# Substitutions in a minibinder against UPF0102 protein DFR64_0538

The target is UPF0102 protein DFR64_0538, from Chloroflexota.

Target sequence: MTENKTLTHNQRLGRWGEEAARQYLLAQGLEIVNSNVRTAYGEIDVLARQGEVLVFCEVKTRRTRTFGHPEVAVTPKKQEHMRNAALDYLQTHNLLDSPWRIDVLAIEKDSQDIKNPVKVTWFQNALSG

Starting binder sequence: MSEILKNLLDLAEKVAEKQGISKLNLERIKGILTLTFEFSGISEKEKKKKAKKYTKILKEIAENPEGAKNIEEYIKKMKEVAQ

Co-folded model of the target and the binder:
Amino acid sequence: MTENKTLTHNQRLGRWGEEAARQYLLAQGLEIVNSNVRTAYGEIDVLARQGEVLVFCEVKTRRTRTFGHPEVAVTPKKQEHMRNAALDYLQTHNLLDSPWRIDVLAIEKDSQDIKNPVKVTWFQNALSG
Amino acid sequence: MSEILKNLLDLAEKVAEKQGISKLNLERIKGILTLTFEFSGISEKEKKKKAKKYTKILKEIAENPEGAKNIEEYIKKMKEVAQ
């Protein structure tokens, strides 16, 4: 994970966060189906399964509060891209009749919090509204 | 991967094989361990302390004839150690 020195700081943080997200989902009892799935509408960070439900996970990783709250607000444009990526995957794999949802996992790395320097927040069904 | 985590993952796999723990539940256990030792950012002192607690829980699973049936209670204990 840390041996590739050609990645930027943000790229290394993003890769670290995606691995943390996979381990978090596993710990919650989900199966990991795939990662970094390319679609016609962009890349799906993590695809998981909770029972029969396909879970398309967006992973947001950041250092501590550089721009306000540790919120995971997703713009309407990003929401549309995430939904279209999921639909493209489902269509390509003949899974349109399968139950599915989109989740967001926020991974925060706070170097100033000695007790809990890493916080994971899981927003299930984050785009249903 | 740290040597602590490698040893715990190996122990978890052996325990799951012995007790017939499902692949899903084995992956839950491994996820908890990996998150704790690779991603939580805890000190080396805390890692050693938590490793002893996880080793005890895993051995309890292996020694309990009902270990696979009671797996949810053990996973709950493992999540509590992670905190």

All structures and binding outcomes described here are computational predictions, and none has been measured.

## The second helix and the loop beyond it

The first step makes the substitution S40G at the end of the binder's second helix, where Ser40 grazes target Pro117. The variant outperforms the starting design in silico and becomes the parent sequence. Gly40 lightly touches target Pro117 and Val118, while binder Phe39 gains packing and a backbone hydrogen bond with Val118. Removing the side chain probably lets the two backbones approach.

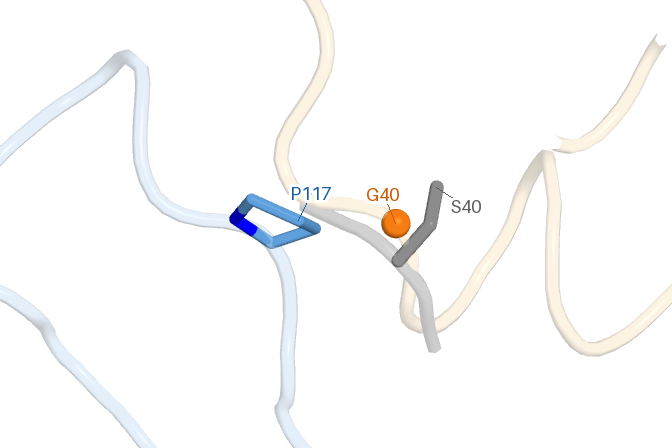
S40G beside target Pro117, with the old side chain in gray, the new residue in orange and the target in blue. In every panel, a dashed line is a polar contact in that particular model; the text counts only contacts that most of the models share.

Step 2 combines G31A/I32Y/L35Q/F39Y along the same helix. Gly31 skims target Gln23, Leu26 and Ala27; Ile32 rests on target Ala27, Leu35 on target Gln23 and Tyr24, and Phe39 on target Trp16, Glu19, Ala20 and Val118. The combination scores far below the parent sequence, with no reliable binding pose. Added bulk and polarity may disrupt a close-fitting surface, but no substitution can be singled out.

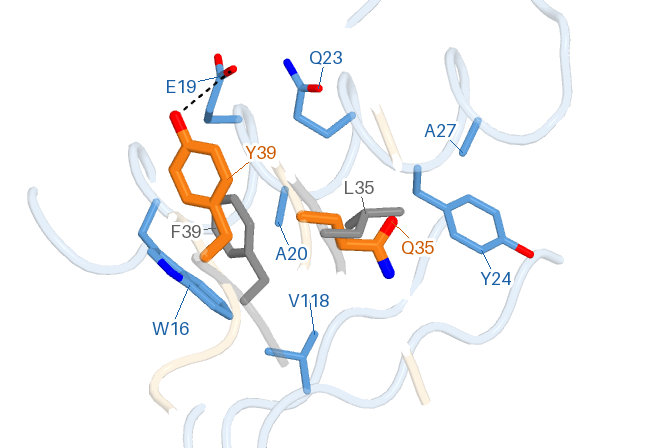
F39Y and L35Q with target Trp16, Ala20, Gln23 and Tyr24.

In E27M/R28S/G41W/K79Y, the main contact at stake is that of binder Arg28 with target Gly29. Glu27 brushes target Leu26, Gly41 target Ile114, and Lys79 target Ala27 and Gln28. This variant underperforms heavily in silico and cannot be placed with confidence. Tryptophan in place of a flexible loop glycine is one possible cause.

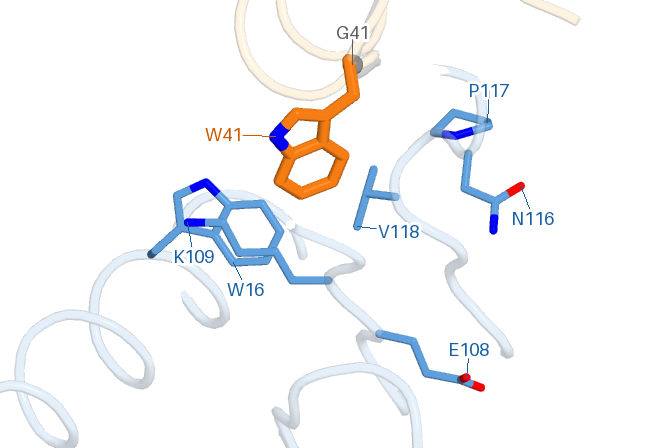
G41W laid onto the parent pose, near target Trp16, Asn116 and Pro117.

Next comes G40Q/G41D/K49E/T55V. The two glycines lie lightly against the target, Gly40 at Pro117 and Val118 and Gly41 at Ile114, whereas binder Lys49 and Thr55 make no lasting contact. The result falls far below the parent sequence, and its pose is uncertain. Losing both glycines may restrict the turn out of the helix.

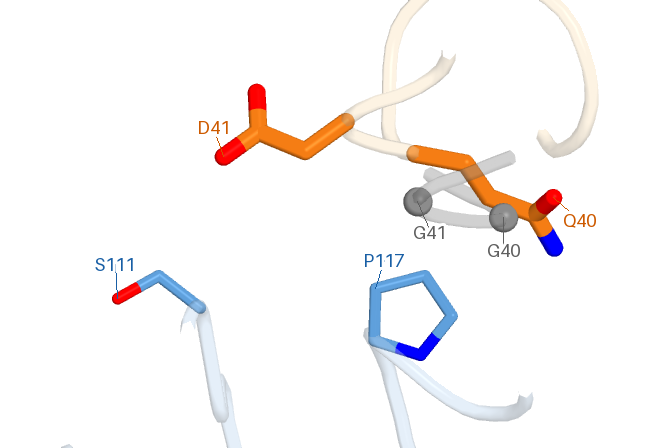
G40Q and G41D with target Ser111 and Pro117.

Step 5 tests E27L alone, replacing a glutamate that only just reaches target Leu26. It scores far lower, and no dependable complex emerges. So faint a contact does not explain so large a loss.

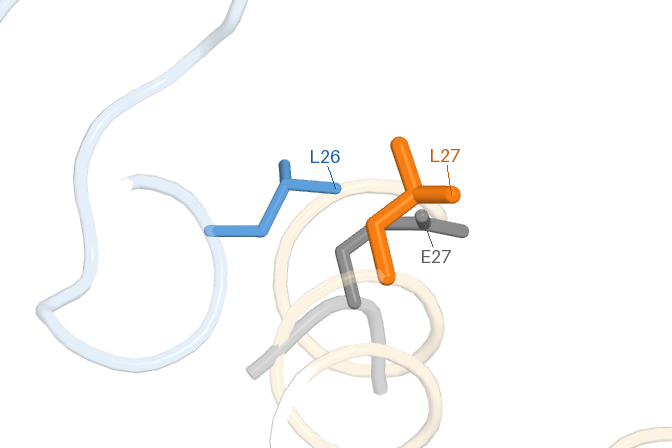
E27L beside target Leu26.

R28E/L35Q reverses the charge next to target Gly29 and places an amide where leucine meets target Gln23 and Tyr24. The pair underperforms by a wide margin in silico, leaving the binding mode unresolved. Weaker hydrophobic packing and the charge reversal are both plausible causes.

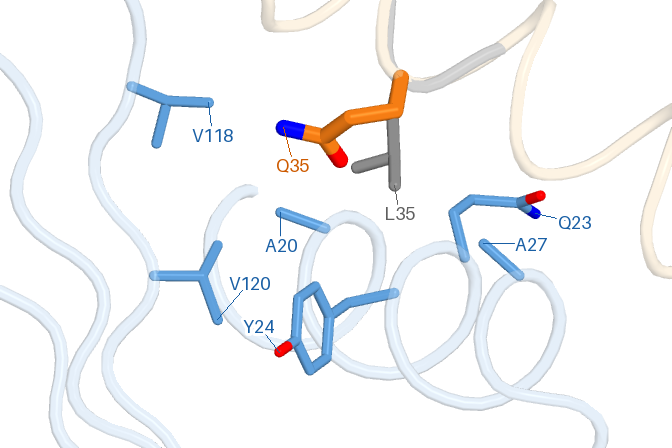
L35Q laid onto the parent pose, among target Ala20, Gln23 and Tyr24.

F39L exchanges the ring lying against target Trp16, Glu19, Ala20 and Val118 for a smaller aliphatic group. The variant scores far below the parent sequence and has no convincing pose. In this background, the aromatic ring appears to be an important anchor.

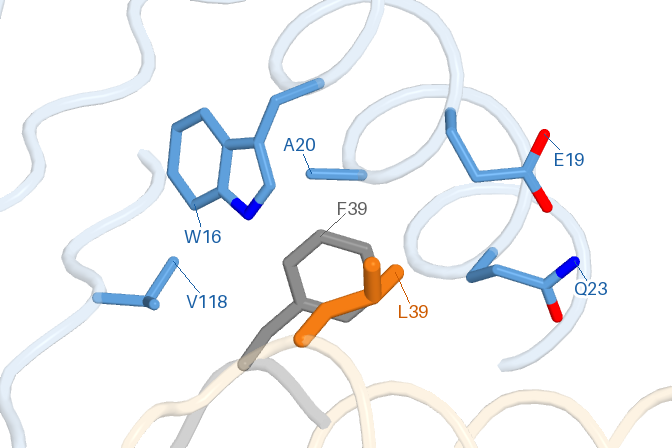
F39L with target Trp16, Glu19, Ala20, Gln23 and Val118.

Step 8 isolates G41D, at the loop glycine that brushes target Ile114. It underperforms sharply in silico, without a settled placement. This substitution is therefore damaging even without its companions from step 4, perhaps because the loop needs a backbone conformation that glycine adopts most easily.

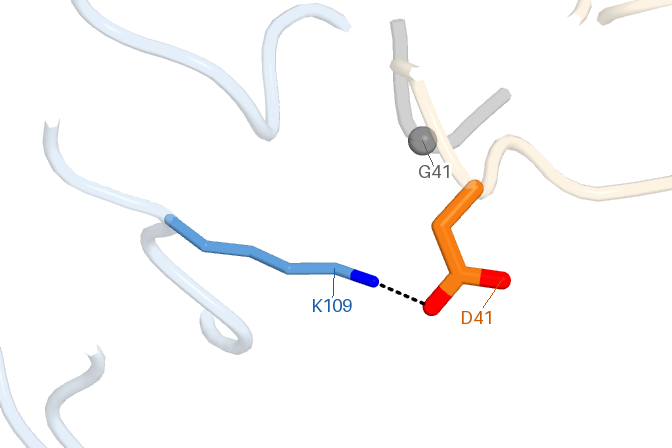
G41D near target Lys109.

R28F/L35R/F39L/G40E spans the contact helix, whose four original residues meet target Gly29, the Gln23 and Tyr24 pair, the Trp16 patch, and Pro117 and Val118, respectively. The design scores far below the parent sequence, and its position on the target is undetermined. F39L alone could account for this, although a charge at the packed position 35 may also be costly.

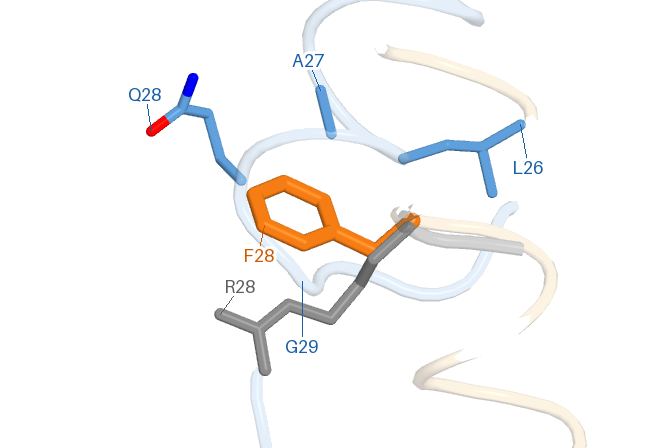
R28F laid onto the parent pose, beside target Leu26, Ala27, Gln28 and Gly29.

With E27Y/R28T/I32L/G40V, step 10 alters the packing of Arg28 on target Gly29 and of Ile32 on target Ala27, plus lighter contacts with target Leu26, Pro117 and Val118. It greatly underperforms in silico and yields no trustworthy pose. Threonine and valine branch close to the backbone and may suit this helix poorly, though their effects are not isolated.

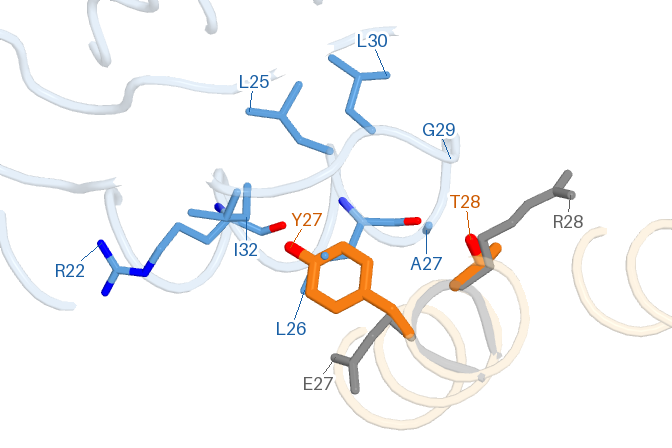
R28T and E27Y laid onto the parent pose, near target Leu26, Ala27 and Gly29.

Step 11 introduces G40D/M78L. Gly40 has only glancing contact with target Pro117 and Val118, and Met78, in the binder's fourth helix, has no persistent partner on the target. The variant scores far above the parent sequence and replaces it. Asp40 packs against target Pro117 and hydrogen-bonds to the Val118 backbone, while binder Gly41 gains a backbone hydrogen bond to target Asn116. Binder Phe39 gives up its contacts with Val118. A carboxylate is a good acceptor for a backbone amide, so Asp40 is the likelier source of the gain, but Leu78 may contribute indirectly.

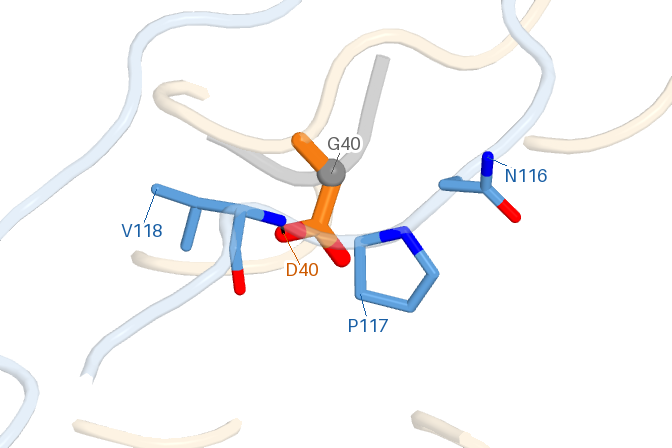
G40D with target Asn116, Pro117 and Val118.

## Contacts with the target helix and the Asn116 loop

F39L is now applied to the parent sequence carrying Asp40 and Leu78, in which Phe39 rests on target Trp16, Glu19 and Ala20. It again scores far lower, with no reliable pose. The new hydrogen bonds nearby apparently cannot compensate for the missing ring.

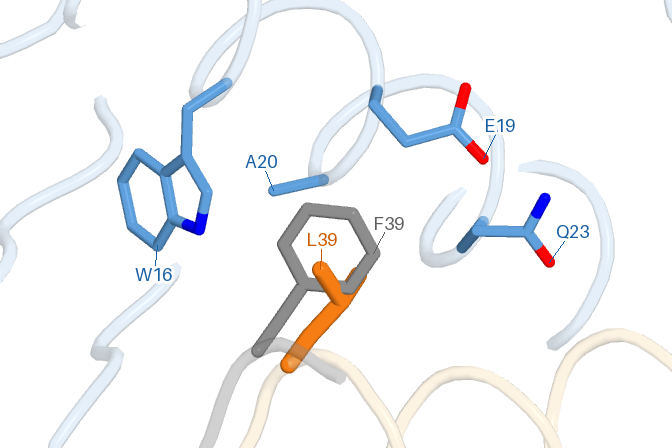
F39L against target Trp16, Glu19, Ala20 and Gln23.

In E27K/K30R/L35I/K56E, the most engaged residue is Leu35, which now sits against target Ala20, Gln23 and Tyr24. Glu27 grazes target Leu26, Lys30 grazes target Gln23, and binder Lys56 has no steady contact. The set underperforms severely in silico, and the complex becomes ill defined. Isoleucine may fit the leucine site badly, but two charge reversals confound that reading.

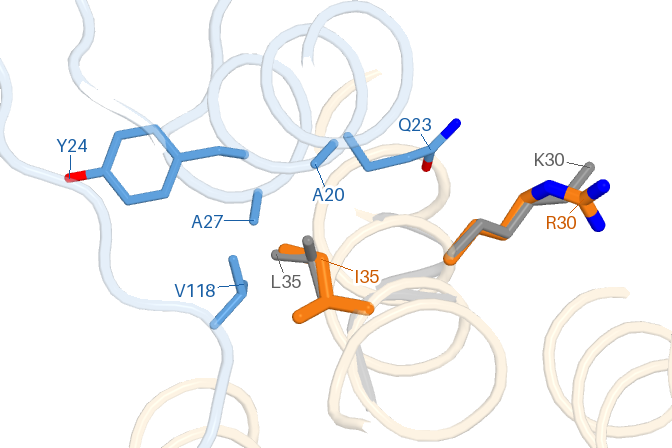
L35I and K30R with target Ala20, Gln23 and Tyr24.

D40V/K50I replaces the aspartate that engages target Pro117 and the Val118 backbone, together with a third-helix lysine lightly touching Pro117. The pair scores far below the parent sequence and lacks a credible pose. The valine side chain cannot form a hydrogen bond, which is a likely explanation, although losing the lysine may matter too.

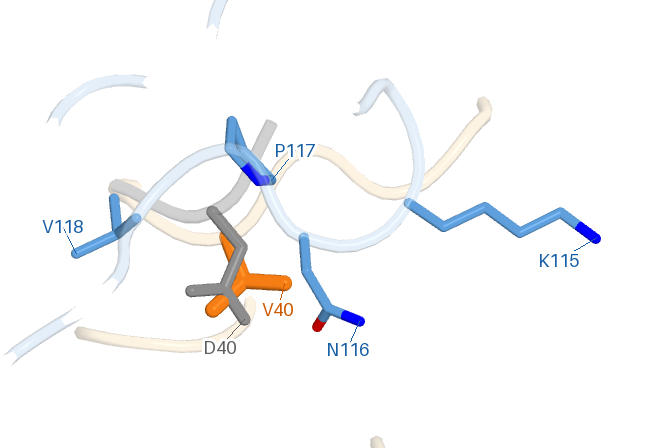
D40V with target Lys115, Asn116, Pro117 and Val118.

Step 15 makes I42P in the binder loop, where isoleucine leans on target Asn116. The variant underperforms by a large margin in silico. Pro42 loses that packing and merely brushes target Ile114, suggesting that its rigid ring redirects the loop.

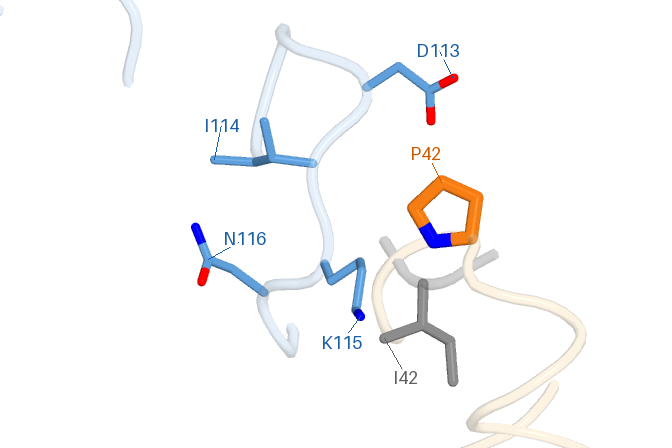
I42P with target Asp113, Ile114, Lys115 and Asn116.

G31F puts an aromatic ring where glycine skims target Gln23, Leu26 and Ala27. It scores far below the parent sequence, and the binder cannot be confidently positioned. The helices probably approach too closely here to admit so large a group.

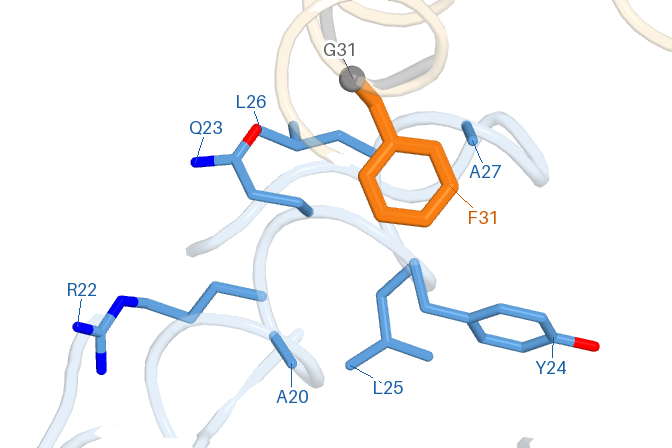
G31F laid onto the parent pose, against target Gln23, Leu26 and Ala27.

Of the residues changed in E3K/G41D/E60K/N70S, only Gly41 holds a steady contact, its backbone hydrogen bond with target Asn116. This design underperforms markedly in silico, with no dependable pose. The large loss agrees with that of G41D alone, though the other substitutions are not cleared.

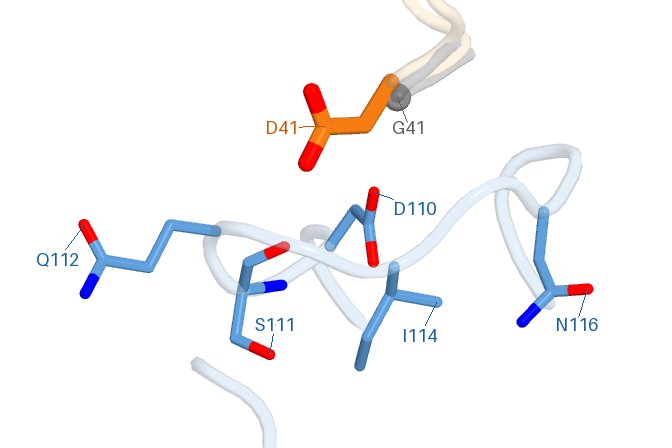
G41D laid onto the parent pose, near target Ser111, Ile114 and Asn116.

Step 18 pairs G31A/F39L, changing the glycine near target Gln23, Leu26 and Ala27 and the ring on target Trp16, Glu19 and Ala20. The variant scores below the parent sequence, though less drastically than F39L alone. Ala31 packs against all three of its target neighbours, and Leu39 contacts target Glu19, Ala20 and Gln23 while its backbone hydrogen-bonds to Trp16. Binder Leu24 reaches target Gly29, and binder Arg28 bonds to the backbone of target Ala27. However, Ile32 loses target Ala27, Leu35 loses target Tyr24, and Gly41 loses its bond to target Asn116. The alanine methyl seems to fill a small gap and reseat the helix, partly accommodating leucine.

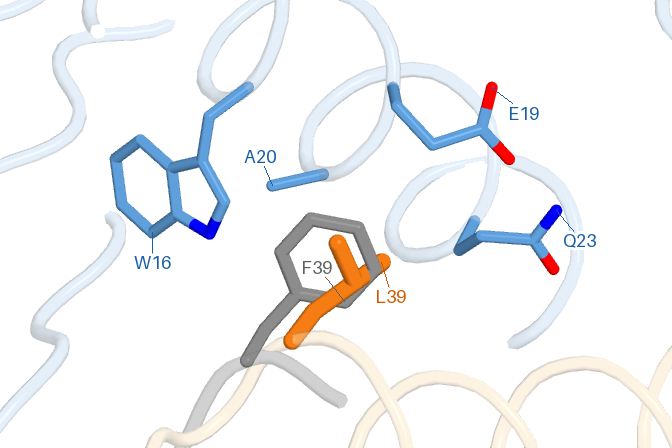
F39L beside target Trp16, Glu19, Ala20 and Gln23.

Step 19 applies L9K/G31A/F39L/D40S to the same parent sequence. Gly31 and Phe39 face the target helix as before, Asp40 holds target Pro117 and Val118, and Leu9, in the binder's first helix, has no lasting contact. The variant outperforms the parent sequence in silico and is carried forward. Ala31, Leu39 and Arg28 make the new contacts seen in step 18, and the Ile32 packing and Gly41 hydrogen bond are again lost. Ser40 only grazes target Pro117 and Val118, but binder Lys50 gains a hydrogen bond to the backbone of target Lys115, and Leu35 keeps target Tyr24.

Only L9K/D40S separates this design from that of step 18. Serine may give the reseated helix more freedom, or Lys9, which makes no steady target contact, may act through the binder's fold. The two effects cannot be separated.

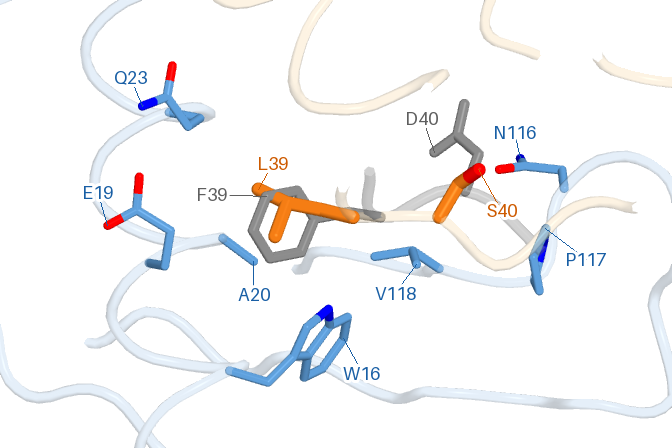
F39L and D40S with target Trp16, Glu19, Gln23, Pro117 and Val118.

## The interface as a whole

The best design is that of step 19, which scores far above the start and has a confidently predicted interface. Because position 40 returns to serine, its net substitutions are L9K/G31A/F39L/M78L.

Final binder sequence: MSEILKNLKDLAEKVAEKQGISKLNLERIKAILTLTFELSGISEKEKKKKAKKYTKILKEIAENPEGAKNIEEYIKKLKEVAQ

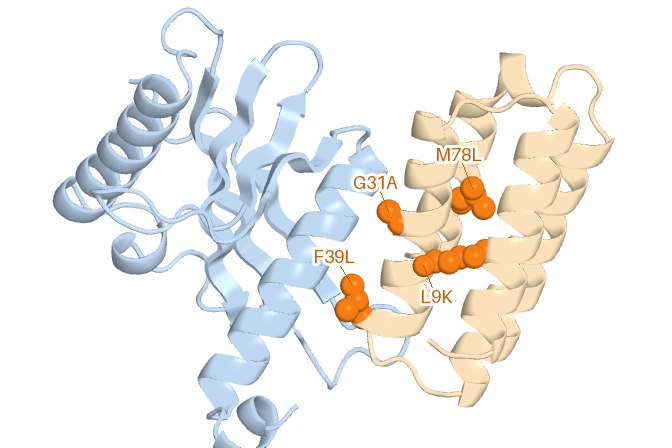
The final complex, with the target pale blue, the binder pale orange and side chains differing from the start as orange spheres.

The predictions favor a binder helix laid closely along the target from Trp16 to Gly29. At its centre, binder position 31 needs a small residue facing target Gln23, Leu26 and Ala27, and position 35 is best served by leucine against target Ala20, Gln23 and Tyr24, although alternatives at 35 appear only in combinations. Binder Leu24, Arg28 and Thr34 extend the packing, with Arg28 also bonding to the target backbone. At the edges, Ile42 rests on target Pro117, Lys50 bonds to the backbone of target Lys115, and Lys79 bonds to target Gln28.

Binder positions 39 and 40 depend on their context. With Gly31, the predictions favor Phe39, most strongly in the design with Asp40. Leu39 comes out ahead only in the company of Ala31, Ser40 and Lys9. The substitutions to avoid are a bulky ring at 31, aspartate for Gly41, proline for Ile42, leucine for Glu27, and leucine for Phe39 on its own. Predicted binding thus benefits from closely matched side-chain sizes along the helix and from hydrogen bonds to the target's backbone around it.